# Side-chain swaps in a minibinder against a DUF3293 protein

The target is a DUF3293 domain-containing protein from Christiangramia, and the sequence used here may represent a single domain of it.

Target sequence: MKQELINAYYHTSYNIFEPPISIKIGQQNPQLDILLKNHHQSCWAYVTAYNPFSELLPDEENEERHCLLKDKLNEYPFLEGEGVGLDPSWNPEKSLLILGISETDAVKLGEYFQQNAIVVGRRKGQARLVLLK

The binder is a helical miniprotein of 86 residues.

Starting sequence: SIKEKALEILELEYAKLKGEGDKDKADRVKNMIDDVKDMIEDGDDDQVLLEKYKKKKEFLEILKENQADPKAKKVLEEVEKVIAKQ

Modelled complex:
Amino acid sequence: MKQELINAYYHTSYNIFEPPISIKIGQQNPQLDILLKNHHQSCWAYVTAYNPFSELLPDEENEERHCLLKDKLNEYPFLEGEGVGLDPSWNPEKSLLILGISETDAVKLGEYFQQNAIVVGRRKGQARLVLLK
Amino acid sequence: SIKEKALEILELEYAKLKGEGDKDKADRVKNMIDDVKDMIEDGDDDQVLLEKYKKKKEFLEILKENQADPKAKKVLEEVEKVIAKQ
């Protein structure tokens, strides 16, 4: 049960639209490292507000949550993206790559939006899954 | 350099926060330290640091809290010059 959710995270593509980047847990991403360098940032988090506790919500509610997530990011540059899992029946989840946010603050943000996990990393490091439950 | 002065102040603040047990703020200050270290390693001009932090409330508060230290005062003066030119 919980193992299936963890496996789903490891098979998810954490995409950024512009520039096009796909992040995979456990992997370093050279294009992401370049993006971080250009923004003079050492760290990042990938966070969604969609589908709290992994329970589907109507599209309109998920869009409102996504907008609220953006509103909370006054001091952080962020890039738009979407998480795409293996299950083709599951719609992509709009997400943000947030630059320069501490892991502690990213955890709080994910908890605020009732997420089961977030993805974090550092420049030149591997993307890491952080379980919030 | 201004980067080096800022780094020294941030490292002192980090040590203080670790001693006080303020994990959240210490983590954010550690990120600032890592950012500045990357700028130094990359050979970035001091202007890069000043432009990045001119509107970062927590960074500015750290400088103001440490104004008795000439290094913090100098960094704050340079940031204020950048703000004034905008």

The site on the target brings together K37 and the stretch from H39 to C43, the loop residues E75 and P77, the stretch from G100 to D105 with K108, and the run R122, R123 and K124. All structures and outcomes described here are predicted by computation, and none has been measured in an experiment.

Each step applies one or more swaps to the parent, meaning the best design so far, and is judged against it. The first parent is the starting design, which cannot be placed on the target with confidence.

## Step 1: K23->E/R28->W

With K23->E/R28->W, both in binder helix 2, predicted affinity decreases. Two positive side chains give way to an acid and a bulky aromatic ring. Neither design has a reliable position on the target, and the effects of the two swaps cannot be separated.

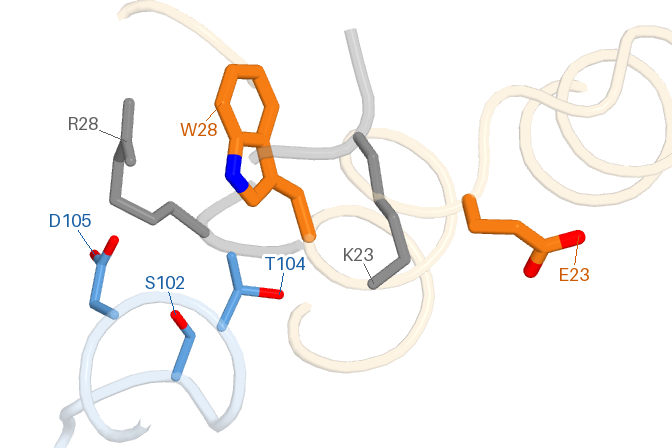
The swaps K23->E/R28->W with target S102, T104 and D105, showing old side chains in gray, new ones in orange and target residues in blue. Throughout, dashed lines are the polar contacts of just the one model drawn; the discussion ignores those that don't recur across predictions.

## Step 2: N31->E

The swap N31->E lowers predicted affinity. It replaces a neutral amide in helix 2 with a longer, negatively charged side chain. The binding mode stays uncertain, so no particular contact accounts for the loss.

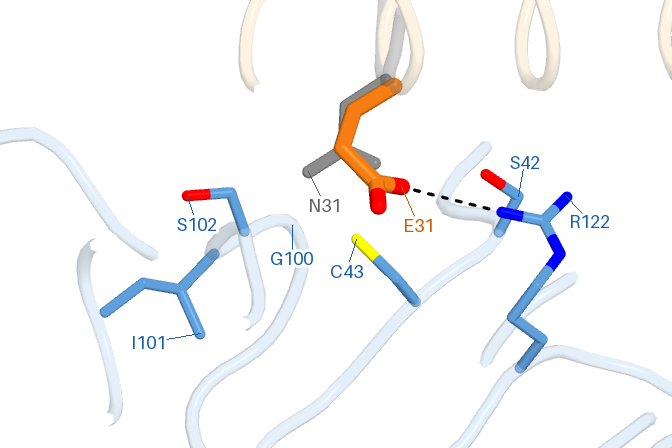
Binder N31->E with target S42, C43, G100, I101, S102 and R122.

## Step 3: D27->K

Reversing a charge in helix 2 with D27->K decreases predicted affinity. A short acid may suit this position better than a long amine, although there is no dependable complex to show why.

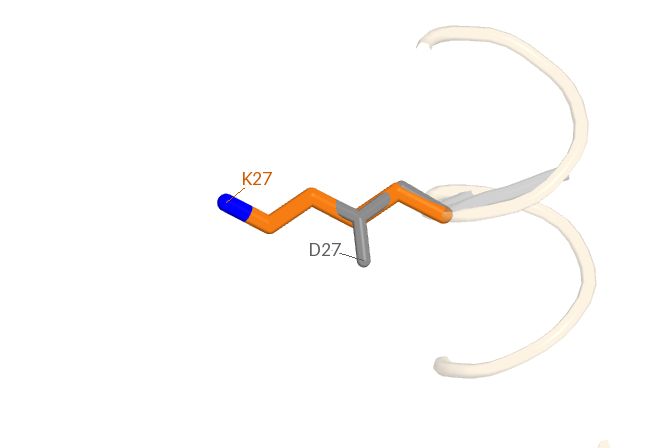
Binder D27->K, with the old binder laid onto the new pose and no target residue near enough to draw.

## Step 4: E41->R

After E41->R, predicted affinity falls. This swap also turns an acid into a base, farther along helix 2, and the binder's placement remains unresolved.

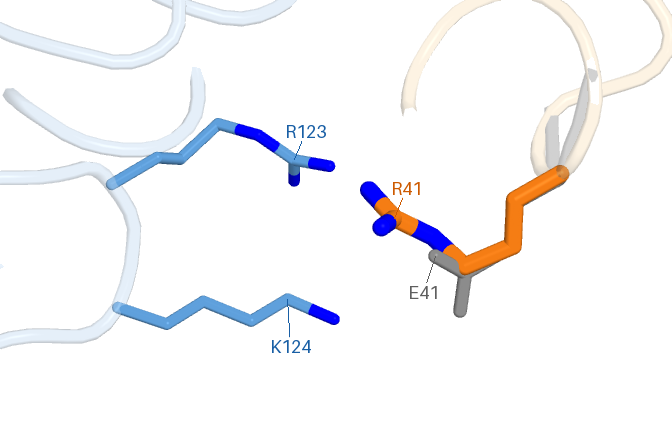
Binder E41->R beside target R123 and K124.

## Step 5: R28->Y

R28->Y brings a decrease in predicted affinity. An aromatic ring again replaces this helix 2 arginine, now without a second swap, so the loss belongs to position 28. The modelled complexes are too uncertain to say whether charge or shape is responsible.

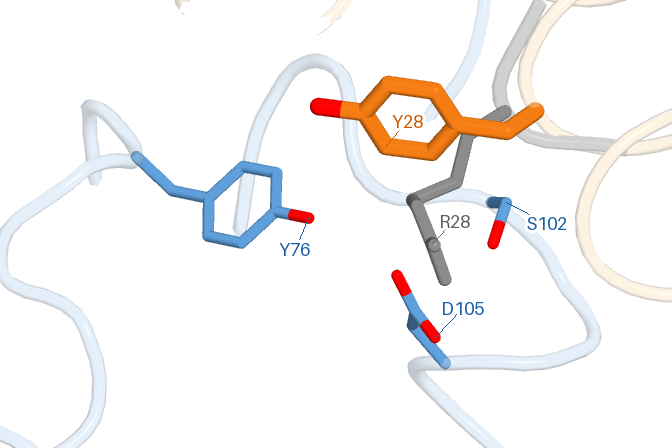
Binder R28->Y with target Y76, S102 and D105.

## Step 6: R28->K

Predicted affinity decreases with R28->K. Lysine keeps the positive charge, which suggests that arginine's reach or its flat guanidinium group matters as well. That inference rests on the swaps alone, since neither design docks convincingly.

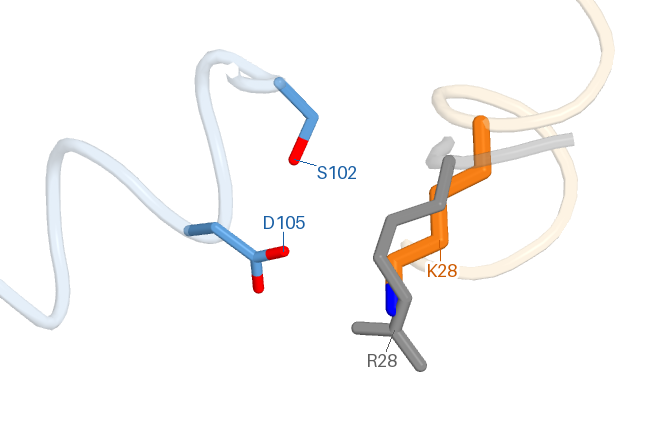
Binder R28->K near target S102 and D105.

## Step 7: D38->R

The swap D38->R reduces predicted affinity. A long, positive side chain replaces a short acid in helix 2, but the binder still finds no settled orientation from which to read contacts.

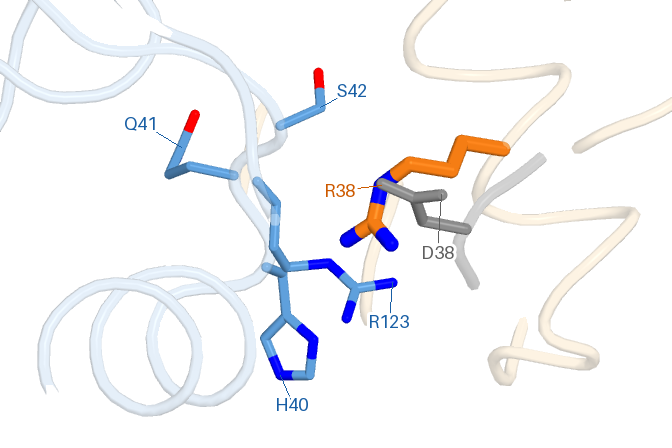
Binder D38->R with target H40, Q41, S42 and R123.

## Step 8: N31->R

With N31->R, predicted affinity goes down. Both charges have now fared worse than asparagine at this helix 2 position, perhaps because a compact, neutral side chain fits best. No trustworthy interface is available to check this.

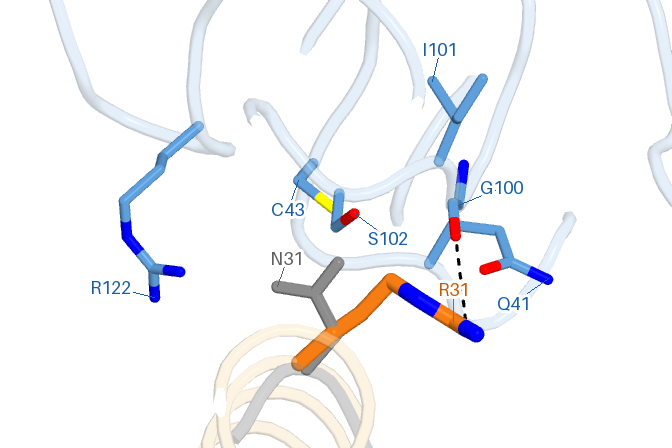
Binder N31->R with target Q41, C43, G100, I101, S102 and R122.

## Step 9: D34->N/K52->M

The pair D34->N/K52->M decreases predicted affinity. It removes a negative charge from helix 2 and a positive one from helix 3, with little change in size. Placement is still doubtful, and either swap could be responsible.

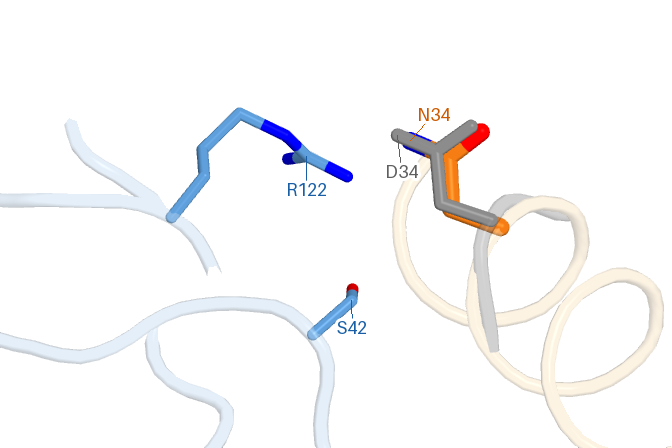
Binder D34->N beside target S42 and R122.

## Step 10: D35->S

D35->S leaves predicted affinity about the same. Trading this helix 2 carboxylate for a small hydroxyl group makes little difference to a binder that lacks a defined binding mode, and the swap is not kept.

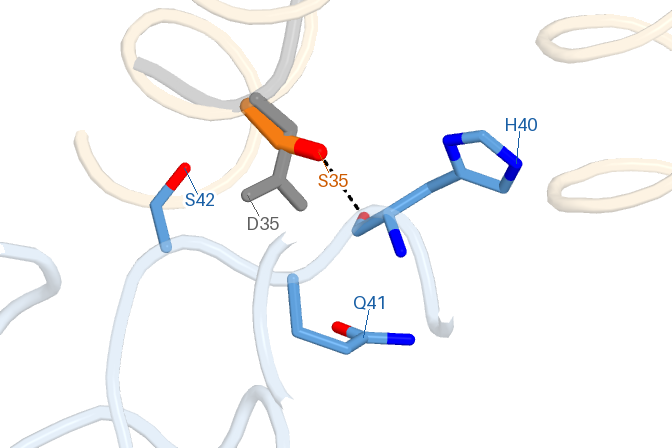
Binder D35->S with target H40, Q41 and S42.

## Step 11: R28->M/D34->E

Predicted affinity drops with R28->M/D34->E. In helix 2, methionine removes the arginine's charge and glutamate lengthens the acid. The result agrees with the other losses of R28, but it neither isolates that swap nor yields reliable contacts. The starting design remains the parent.

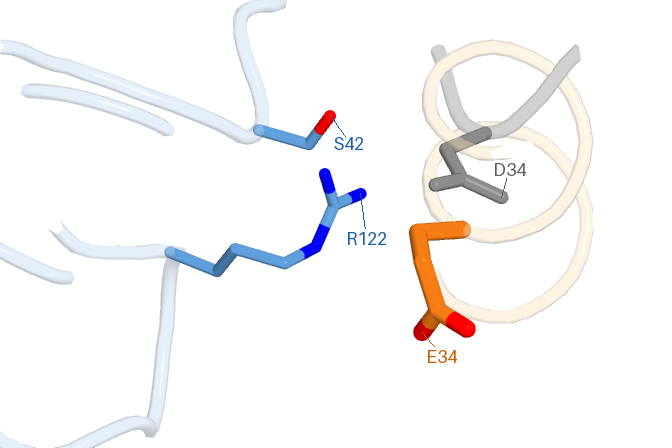
Binder D34->E beside target S42 and R122.

## Step 12: D38->Y

With D38->Y, predicted affinity increases greatly. Whereas the parent has no clear placement, this variant sits on the target in a well-defined way. From helix 2, Y38 lies against target S42, R123 and K124 and forms a hydrogen bond to the backbone of R123.

Tyrosine offers a broad ring that can rest on the aliphatic stems of arginine and lysine, together with a hydroxyl for hydrogen bonding. That combination, which neither aspartate nor arginine provides, plausibly anchors the helix. The variant becomes the parent.

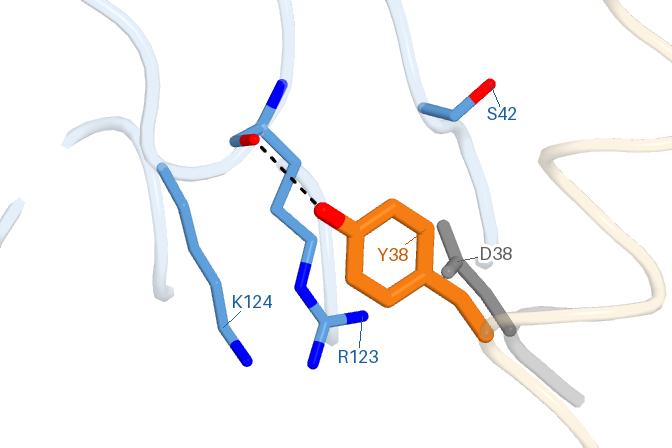
Binder D38->Y with target S42, R123 and K124.

## Step 13: Y38->N

The swap Y38->N decreases predicted affinity. Asparagine hydrogen-bonds to target S42, and binder D34 and D35 gain backbone hydrogen bonds to the same serine, but the tyrosine's packing and its bond to the target R123 backbone are gone. The new polar contacts apparently cannot replace the surface that the ring covers, and the parent keeps Y38.

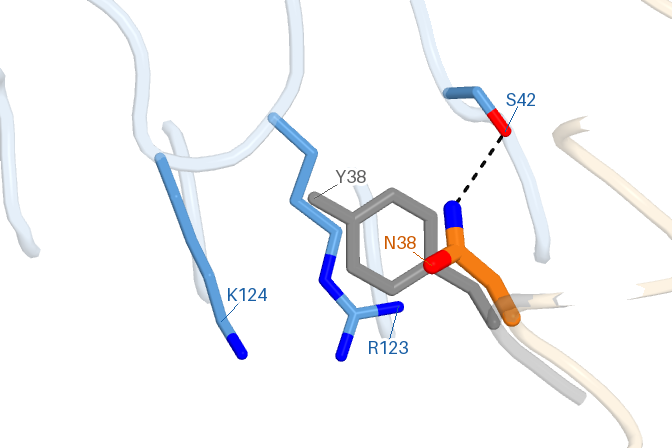
Binder Y38->N with target S42, R123 and K124.

## Step 14: D35->Q/E41->I

After D35->Q/E41->I, both in helix 2, predicted affinity decreases sharply. In the parent, binder D35 hydrogen-bonds to the side chain and backbone of target S42, while binder E41 forms a salt bridge with target K124. The variant can no longer be placed reliably.

Isoleucine cannot form a salt bridge, and glutamine changes both reach and charge, so either swap could do harm. Serine is tolerated at position 35 in step 10, but that parent has no defined interface to lose. Both acids are retained.

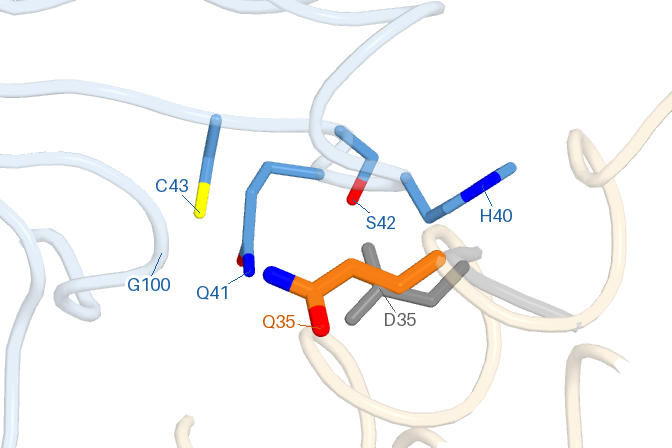
Binder D35->Q, with the variant laid onto the parent's pose, near target H40, Q41, S42, C43 and G100.

## Step 15: K52->W/K85->A

Predicted affinity increases with K52->W/K85->A. In helix 3, K52 hydrogen-bonds to target Q41 and the backbone of H40, whereas W52 only grazes those residues. Position 85, in helix 5, has no lasting contact with the target before or after.

New contacts appear elsewhere: binder D27 rests against target S102, binder K55 hydrogen-bonds to the backbone of target H39, and binder K56 bonds to target Q41. The gain may therefore reflect a resettling of the wider interface, though neither swap can be credited alone. Both pass into the new parent.

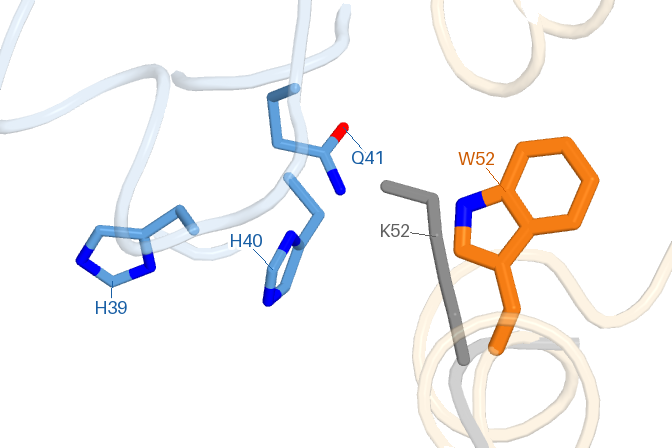
Binder K52->W with target H39, H40 and Q41.

## Step 16: K5->N

K5->N raises predicted affinity, and the swap is kept. Neither lysine nor asparagine at this helix 1 position makes persistent contact with the target, so the contacts do not explain the gain.

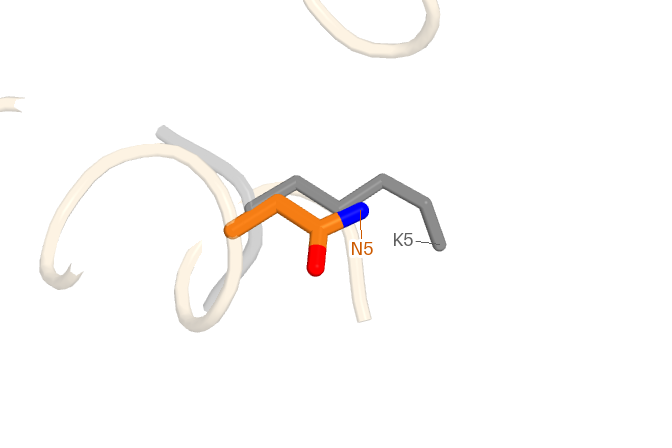
Binder K5->N, with no target residue near enough to draw.

## The design with K5->N/D38->Y/K52->W/K85->A

The best design overall is that of step 16. Its predicted affinity is far above that of the starting design, and its interface is modelled with confidence.

Final sequence: SIKENALEILELEYAKLKGEGDKDKADRVKNMIDDVKYMIEDGDDDQVLLEWYKKKKEFLEILKENQADPKAKKVLEEVEKVIAAQ

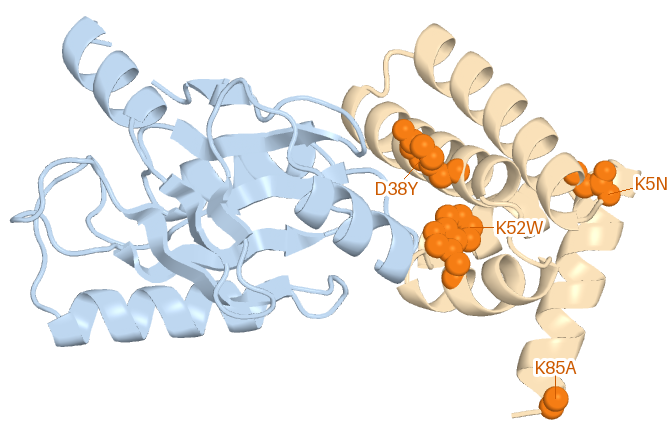
The whole final complex, with the target in pale blue, the binder in pale orange and the side chains of K5->N/D38->Y/K52->W/K85->A as orange spheres.

## What this target wants from a binder

The predictions favor a largely polar, acid-rich face on binder helix 2, anchored by tyrosine at position 38. Its ring covers target S42, R123 and K124, and it fares better than aspartate, arginine or asparagine. Around it, acids match the target's basic run: binder D34 pairs with target R122, binder D42 with R123 and binder E41 with K124. Binder D35 supplies hydrogen bonds to target S42.

Earlier in the helix, the small amide of binder N31 sits against target C43 and bonds to S42 and R122. Binder D27 hydrogen-bonds to target T104, while binder R28 and D24 form salt bridges with target D105 and K108, respectively. These contacts may explain several early losses, although only in hindsight, and binder D24 and D42 are untested.

Beside this face, the favored design sets the nonpolar V48 and W52 of helix 3 against target H40, and the loop lysine K56 bonds to target Q41 and the backbone of G100. Support for these choices is weaker, because none is varied alone. The design also carries N5 and A85, which have no evident role at the interface.

The predictions argue against positive charges at binder positions 27, 38 and 41, long charged side chains at 31, and replacing R28, even with lysine. Above all, they favor keeping Y38 and avoiding the joint loss of its flanking acids, D35 and E41.